# Mutating a minibinder against Cu-Zn superoxide dismutase

The target is superoxide dismutase [Cu-Zn] from Alphaproteobacteria.

Target sequence: MRQLIYAALATALTAVTAQAQDQASANMINTDEQSVGTVTFNQTASGMVHVIVEMTDLPPGPHGFHVHETGACDPADGFKSAGGHYAGDKDHGIEAEGGPHPGDFPNVNVGQDGVLKLEFFTEHLSLSADGDNPLRDEDGSAVVVHAGADDYTSQPSGDAGDRIACGVIE

Starting binder sequence: MSENVRKITLPSGREYIIDFRDDGKVDVTIRFVEGDDEADSFIPGVESRPGKDRAEADVTVGDREKRVAVDAISRTVAVQDLR

The two are predicted to dock like this:
């Protein structure tokens, strides 16, 4: 009797998990806790992260756009809960000798209708915990939009002013 | 293509070909594919400047105007519809 060989096979089909690991998103809120849109991150096969920004109800003009090192967005303290930029031992800004931060992005330009729709492609962040500058580390991360433009060199935040929108990257 | 070339194909079929050239310029090709129509826009590399590795250009892709901004140091490309 060779009954030990015919043990039932457990089929664990896990095809669903690939989407959760390759994608993250942030629901953006302003300081009045109103929803102002989403930022979506997609890990592409090229190695670049594709970032989709769809936001409304923002002041027209240029704004600093950064990934911050802590996944918390408390409007009561002006989003100080998100911490500093995702820095990786670097200085702020592409014009600084020690920069840029992995979390530093080009300024975004909000239209006169208060709408912001754009995409980024970047190599300096990763959705994988084993990648460079992972978005999903022990503390998490957040997207922050600033009141003013990033000057790409002033420490620590490019003199971009107050944080006007924030979203935890999940 | 070189080791500095990235090709991204979105679920929509839109393609981006980004070449982070050894001379510090960034070439961006945006291929618009909608139905049976195909349109390409090629944005020739932006010349690096001392202390600055950013540039932008406005281009037409299909019937849309887009602003493309590149940052050769951070290897970041931004694409925004102009409306």
């Amino acid at each position: 009797m060779r009954q030990l060989i015919y043990a039932a096979l457990a089929t664990a089909l896990t095809a669903v998990t690939a989407q959760a690991q390759d994608q993250a998103s942030a629901n953006m809120i302003n300081t009045d806790e109103q929803s102002v849109g989403t930022v979506t991150f997609n890990q592409t096969a090229s190695g670049m992260v594709h970032v989709i920004v769809e936001m409304t109800d923002l002041p027209p003009g240029p704004h600093g756009f950064h990934v911050h090192e802590t996944g918390a967005c408390d409007p009561a303290d002006g989003f100080k809960s998100a911490g500093g930029h995702y820095a990786g031992d670097k200085d702020h800004g592409i014009e600084a000798e020690g920069g840029p931060h992995p979390g530093d992005f080009p300024n975004v330009n909000v239209g006169q209708d208060g709408v912001l729709k754009l995409e980024f492609f970047t190599e300096h962040l990763s959705l994988s915990a084993d990648g460079d500058n992972p978005l999903r580390d022990e503390d998490g991360s957040a997207v922050v939009v600033h009141a003013g433009a990033d000057d790409y060199t002033s420490q620590p935040s490019g003199d971009a002013g107050d944080r006007i929108a924030c979203g935890v990257i999940e | 293509m070189s080791e500095n070339v990235r090709k991204i194909t979105l679920p929509s079929g839109r393609e981006y070909i980004i070449d982070f050239r050894d001379d510090g310029k960034v070439d961006v090709t945006i291929r618009f594919v909608e139905g049976d129509d195909e349109a390409d826009s090629f944005i020739p590399g932006v010349e690096s400047r001392p202390g600055k590795d950013r540039a932008e250009a406005d281009v037409t892709v299909g019937d849309r105007e887009k602003r493309v901004a590149v940052d050769a140091i951070s290897r970041t490309v931004a694409v925004q519809d102009l409306r």

All structures and binding effects here come from computation, not from measurement.

## 1. S41V

The binder's S41, on strand 4, has no stable contact with the target. Does a valine there matter?

Predicted affinity falls sharply, so the starting design remains the incumbent, the best so far. V41 finds no partner either. Elsewhere, some contacts form while binder I18 leaves target F121 and binder K52 leaves target E95. The effect may be indirect; local contacts do not explain it.

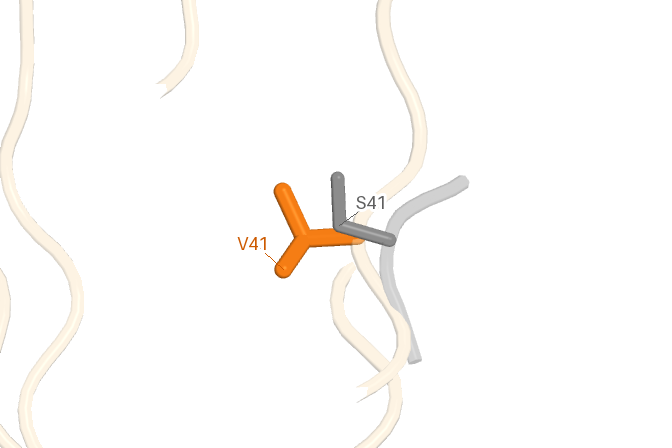
S41V, with the old side chain gray and the new one orange; target residues, blue in the close-ups, are too distant to appear here. Here and below, any dashes link polar atoms that lie close in one sampled model; the discussion ignores those that don't recur across predictions.

## 2. T76L

Binder T76, on strand 7, lies against target P106 and T122 and hydrogen-bonds to the latter. How does leucine compare?

Predicted binding is weaker. L76 extends the packing to target F105 and F120 but cannot make the hydrogen bond. Leucine also lacks threonine's strand-favoring β-branch, so its shape may suit this position less well.

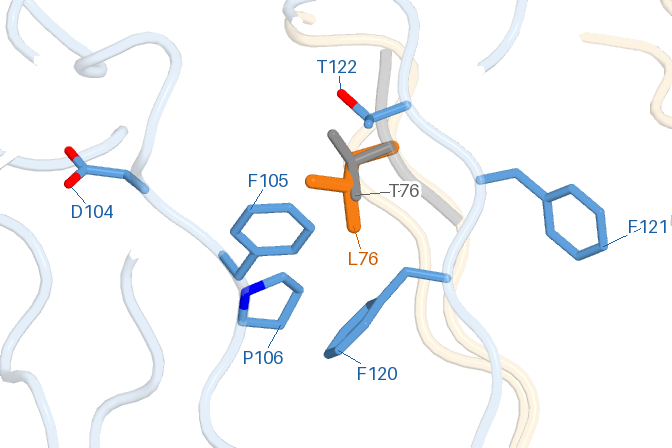
T76L among target D104, F105, P106, F120, F121 and T122.

## 3. R75L

In a binder loop, R75 rests against target E123 and forms a salt bridge with it. Can leucine stand in?

The mutation is predicted to be very damaging, and the binder can no longer be placed reliably on the target. Leucine offers nothing to a carboxylate, so the missing charge pair is a plausible cause.

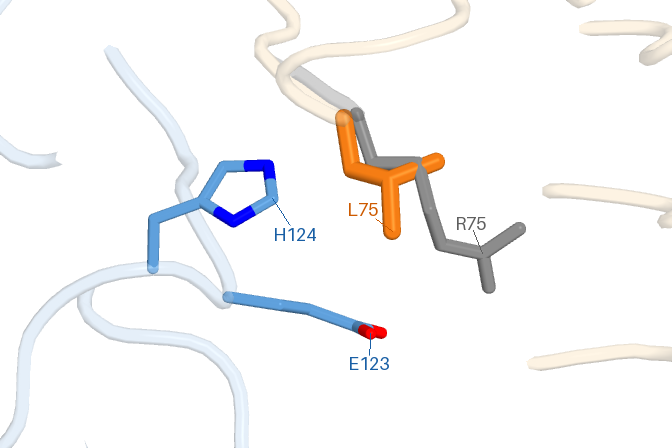
R75L beside target E123 and H124.

## 4. K52R

Binder loop residue K52 touches target E95 and pairs with its charge. What does arginine do?

Predicted affinity is about unchanged, and the incumbent keeps its lysine. R52 holds no lasting contact with the target, which suggests that this salt bridge contributes little.

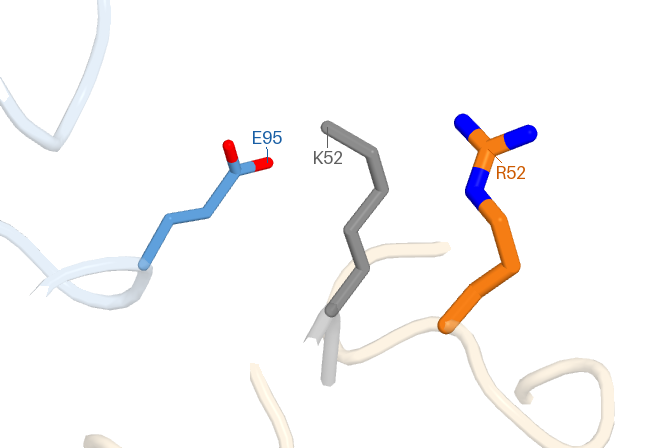
K52R near target E95.

## 5. Y16L

On binder strand 2, Y16 hydrogen-bonds to target E119 and leans on target F121. What follows from a change to leucine?

A large predicted loss follows, with no trustworthy model of the complex. Tyrosine offers a ring to the phenylalanine and a hydroxyl to the glutamate, a double role that leucine probably cannot fill.

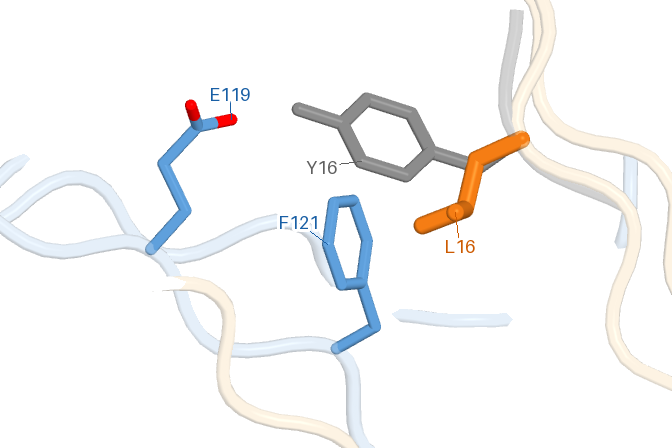
Y16L with target E119 and F121.

## 6. V5R/I73R/A78S

Binder V5, on strand 1, has no regular target partner. I73, on strand 6, touches target P100, and A78, on strand 7, touches target F120. How does this mutant fare?

It is far inferior by the score. R5 stays unengaged, S78 still meets target F120, and R73 lies against target I94 and hydrogen-bonds to its backbone. Binder D53 also comes close to the like charge of target E95. That repulsion may contribute, but no mutation can be singled out here.

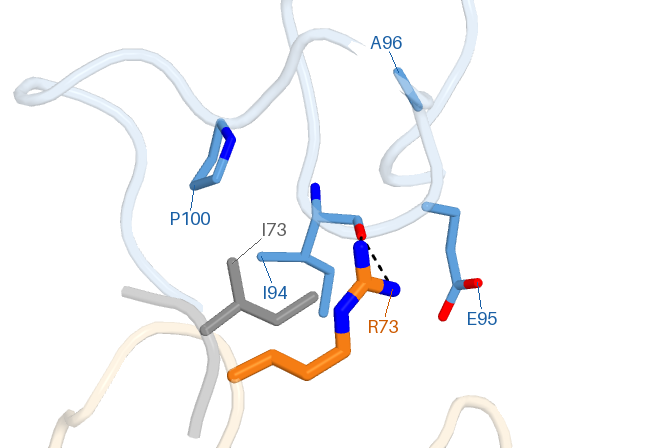
I73R with target I94, E95, A96 and P100.

## 7. D71I

Binder D71, on strand 6, sits against target I94. What happens when it becomes isoleucine?

Predicted affinity rises, and this mutant becomes the incumbent. I71 meets target P106, binder R14 gains a salt bridge to target E119, and binder P50 takes over from K52 against target E95. A carboxylate is costly to shield from water beside a hydrocarbon side chain, so removing it may let the binder settle more comfortably.

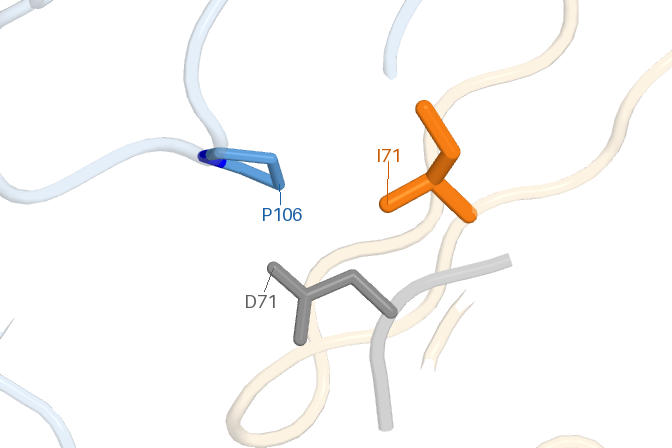
D71I beside target P106, with the old binder superimposed on the new pose.

## 8. Y16A/S48T/T76I

Binder Y16 engages target E119 and F121, while loop residue S48 grazes target I94. Binder T76 now contacts target F105, P106 and T122, keeping its hydrogen bond. What is the effect of changing all three?

The result is a predicted loss. A16 still touches target F121 but has no bond to E119, and T48 makes no persistent contact. I76 lies against target P106, T122 and H124 without the hydrogen bond. Given Y16L, losing the tyrosine is a reasonable suspect, though it is not isolated.

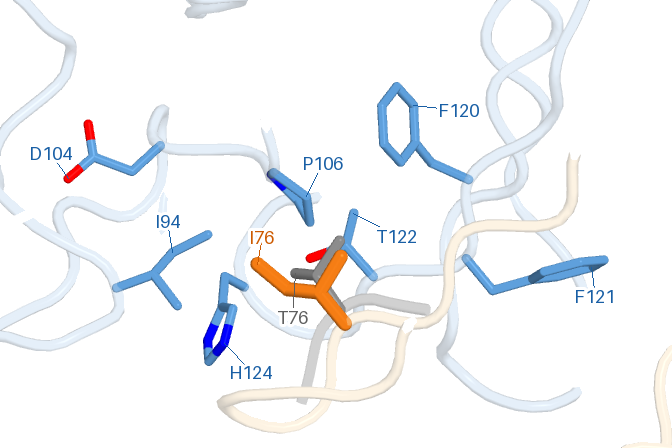
T76I with target I94, D104, P106, F120, F121, T122 and H124.

## 9. R6K/D53N/T76I

Binder R6, on strand 1, touches target S46 and M48 and pairs with E123. The binder's loop residue D53 has no stable partner, and its T76 meets target F105, P106 and T122. How does this combination compare?

Predicted binding is stronger, and all three mutations join D71I in the incumbent. K6 retains target M48 and the E123 salt bridge, N53 remains free, and I76 nestles among target F105, P106, T122 and H124. Binder I71 loses its contact with target P106.

Isoleucine keeps threonine's β-branch while adding nonpolar surface, and D53N removes a negative charge that can approach target E95. Either could help, as could R6K, so the credit stays with the group.

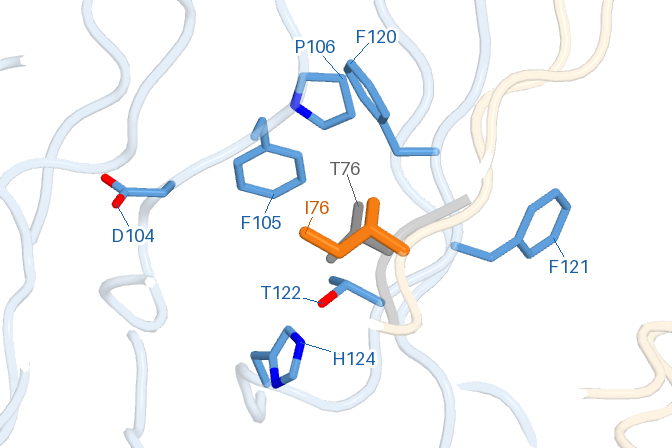
T76I surrounded by target D104, F105, P106, F120, F121, T122 and H124.

## 10. A57Q/I73R/A78S

Binder A57, on strand 5, makes no lasting contact. I73 now rests on target I94 and P106, and A78 on target F120. What do three polar replacements do?

Predicted affinity falls steeply. The binder shifts on the target, neither Q57 nor R73 holds a contact, and S78 only brushes target L118 and E119. Lost nonpolar packing is a likely cause, although this mutant shares both I73R and A78S with mutant 6 and cannot separate them.

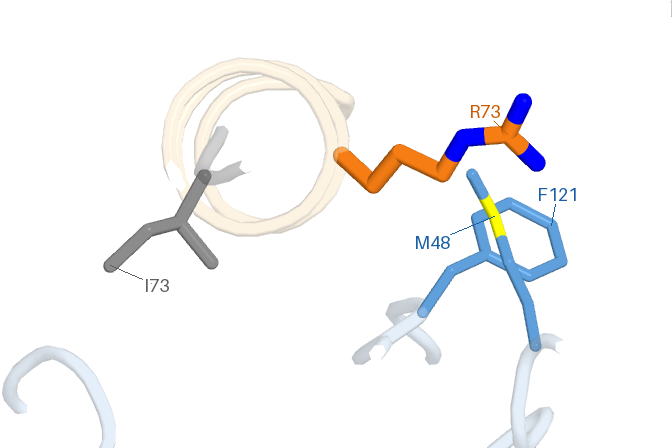
I73R with target M48 and F121, the old binder overlaid on the new pose.

## 11. I73R

The incumbent's I73 still contacts target I94 and P106. What does arginine do on its own?

It is predicted to be highly damaging. R73 hydrogen-bonds to the backbone of target I94 and A96, but binder P50 leaves target E95 and Y152, and binder I76 leaves target F105. The new polar bonds apparently do not repay the lost packing. I73R could therefore account for mutants 6 and 10, leaving the effect of A78S unknown.

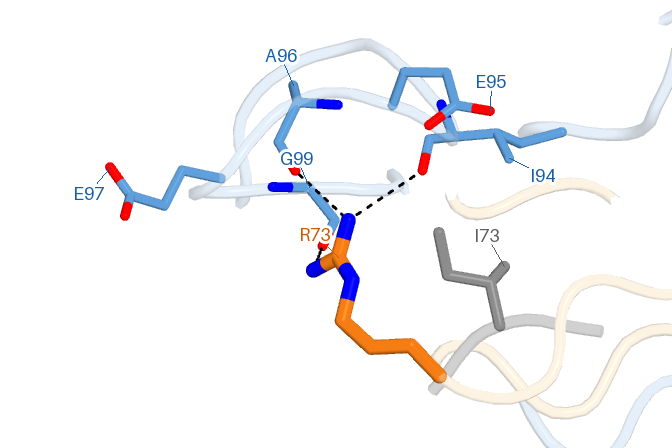
I73R near target I94, E95, A96, E97 and G99, with the old binder superimposed on the new pose.

## 12. Y16A/I76Q/V79L

Binder Y16 contacts target E119 and F121, and I76 sits among target F105, P106, T122 and H124. Binder V79, on strand 7, pairs backbone to backbone with target E119. Where does this mutant stand?

By the score, it is far inferior to the incumbent. A16 hardly reaches target F121, although L79 now touches that ring and keeps its backbone bond. Q76 hydrogen-bonds to target T122 and the D104 backbone but gives up F105 and P106. Reduced hydrophobic cover at binder positions 16 and 76 probably outweighs the additions.

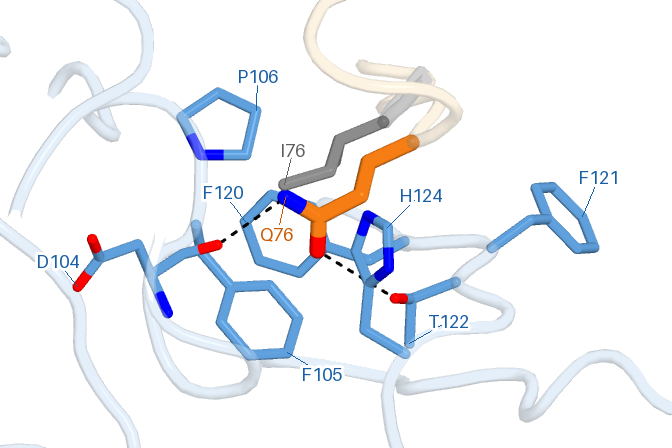
I76Q with target D104, F105, P106, F120, F121, T122 and H124.

## 13. I18W/R75K/Q80E

Binder I18, on strand 2, touches target F121, and R75 pairs with target E123. Binder Q80, on strand 7, lies against target L118 and hydrogen-bonds to the K117 backbone. What comes of these replacements?

Predicted binding is much weaker. W18 reaches target M48 as well as F121, K75 preserves the salt bridge, and E80 keeps target L118 but loses the backbone bond. Glutamate lacks glutamine's hydrogen-bond donor, and tryptophan may be too bulky, but the contacts do not settle the cause.

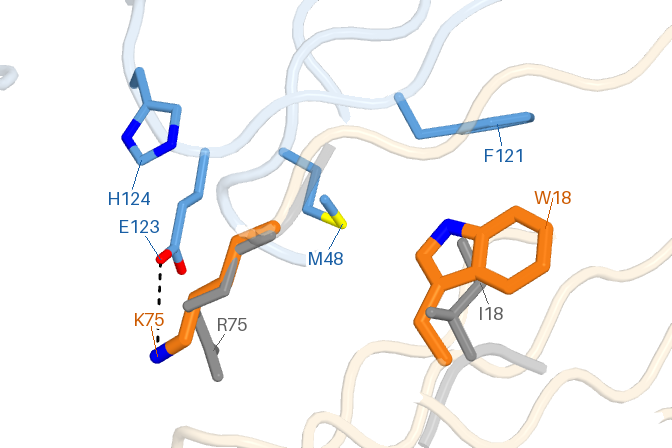
R75K and I18W with target M48, F121, E123 and H124.

## 14. I71D

Binder I71 no longer holds a steady contact with the target. Does restoring aspartate make a difference?

It brings a large predicted loss. D71 returns to target I94, binder I73 loses that residue, and binder P50 parts from target E95 and Y152. The value of isoleucine here seems to lie in keeping a charge away from target I94 and letting other binder residues pack.

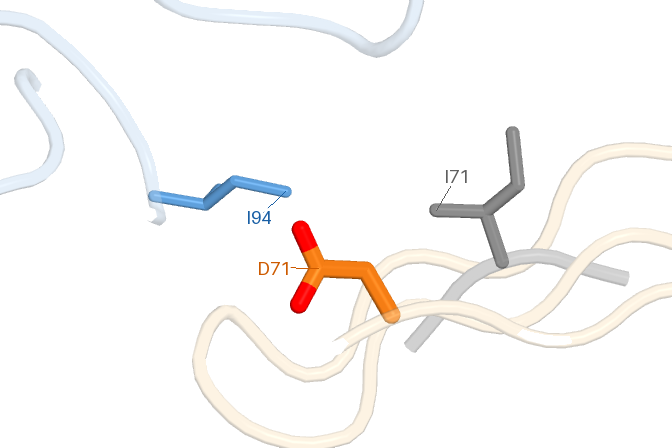
I71D beside target I94, with the old binder overlaid on the new pose.

## 15. K6V/L10F/P50Y

Binder K6 touches target M48 and pairs with E123. L10, also on strand 1, meets target H50, and the binder's loop residue P50 meets target E95 and Y152. How do a valine and two aromatic residues perform?

Predicted affinity falls a long way. V6 keeps target M48 but forfeits the salt bridge. F10 adds target F121, while Y50 retains its partners and gains a backbone hydrogen bond to target E95. As with R75L, removing a charge partner of target E123 may be costly, though the larger rings could also be responsible.

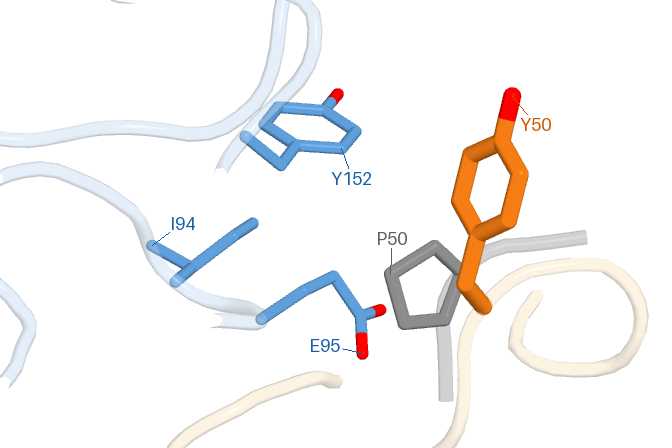
P50Y with target I94, E95 and Y152.

## 16. K66Y

Binder K66, on strand 6, has no consistent target partner. What does tyrosine change?

The mutation is predicted to be damaging and is not kept. Y66 does not engage the target either, so the contacts leave this result unexplained.

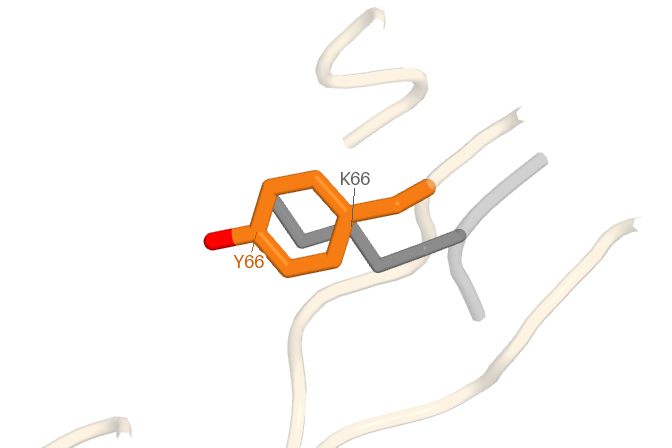
K66Y, with the old binder superimposed on the new pose and no target residue near enough to draw.

## 17. I8T/Y16A/V79I

Binder I8, on strand 1, lies against target T44, S46 and F121. Y16 engages target E119 and F121, and V79 pairs with the backbone of target E119. How does this mutant compare?

Predicted binding is far weaker. T8 keeps only target T44, and A16 touches target F121 without bonding to E119. I79 preserves the backbone pairing and reaches target F121, but that probably cannot make up for smaller side chains at binder positions 8 and 16.

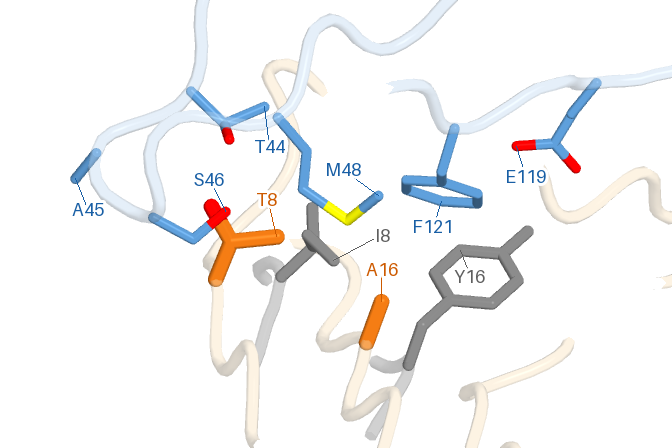
I8T and Y16A with target T44, A45, S46, M48, E119 and F121.

## The resulting design and the target's preferences

The best design is mutant 9, which carries R6K/D53N/D71I/T76I. It is far superior to the start by the score, and its interface is predicted with confidence.

Final binder sequence: MSENVKKITLPSGREYIIDFRDDGKVDVTIRFVEGDDEADSFIPGVESRPGKNRAEADVTVGDREKRVAVIAISRIVAVQDLR

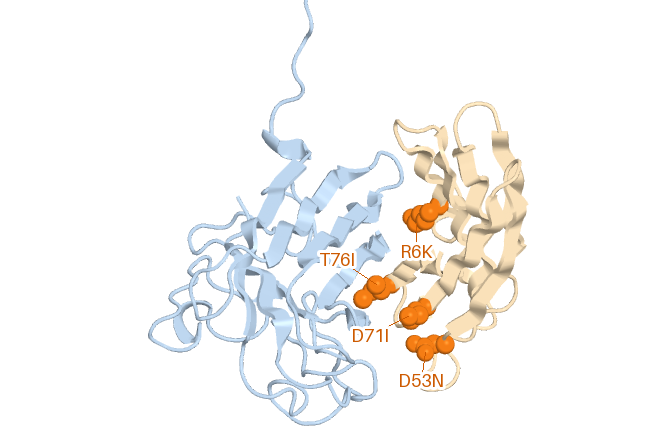
The whole final complex, with the target pale blue, the binder pale orange and the side chains that differ from the start as orange spheres.

The predictions favor a binder whose strand 7 pairs with a target strand, with V77 and V79 bonding to the backbones of target F121 and E119. Alongside, binder A78 meets target F120, and the Q80 amide bonds to the backbone of target K117. Nonpolar binder residues I8, L10, I18 and F20 cover the target surface formed by T44, M48, H50 and F121. Tyrosine is favored at binder position 16, where it serves both target E119 and F121.

Against the target's loops, the predictions favor isoleucine at binder position 73, facing target I94 and P106, and isoleucine over aspartate at 71. Binder position 76 appears to suit a β-branched side chain. Positive charges at binder positions 6 and 75 complement target E123, with the clearer evidence at 75, and binder R14 complements target E119.

The predictions argue against arginine at binder position 73, aspartate at 71, and leucine at 16, 75 or 76, and they suggest caution in trading nonpolar packing for extra hydrogen bonds. Positions without target contacts are not necessarily free to change, since S41V and K66Y both lower predicted affinity.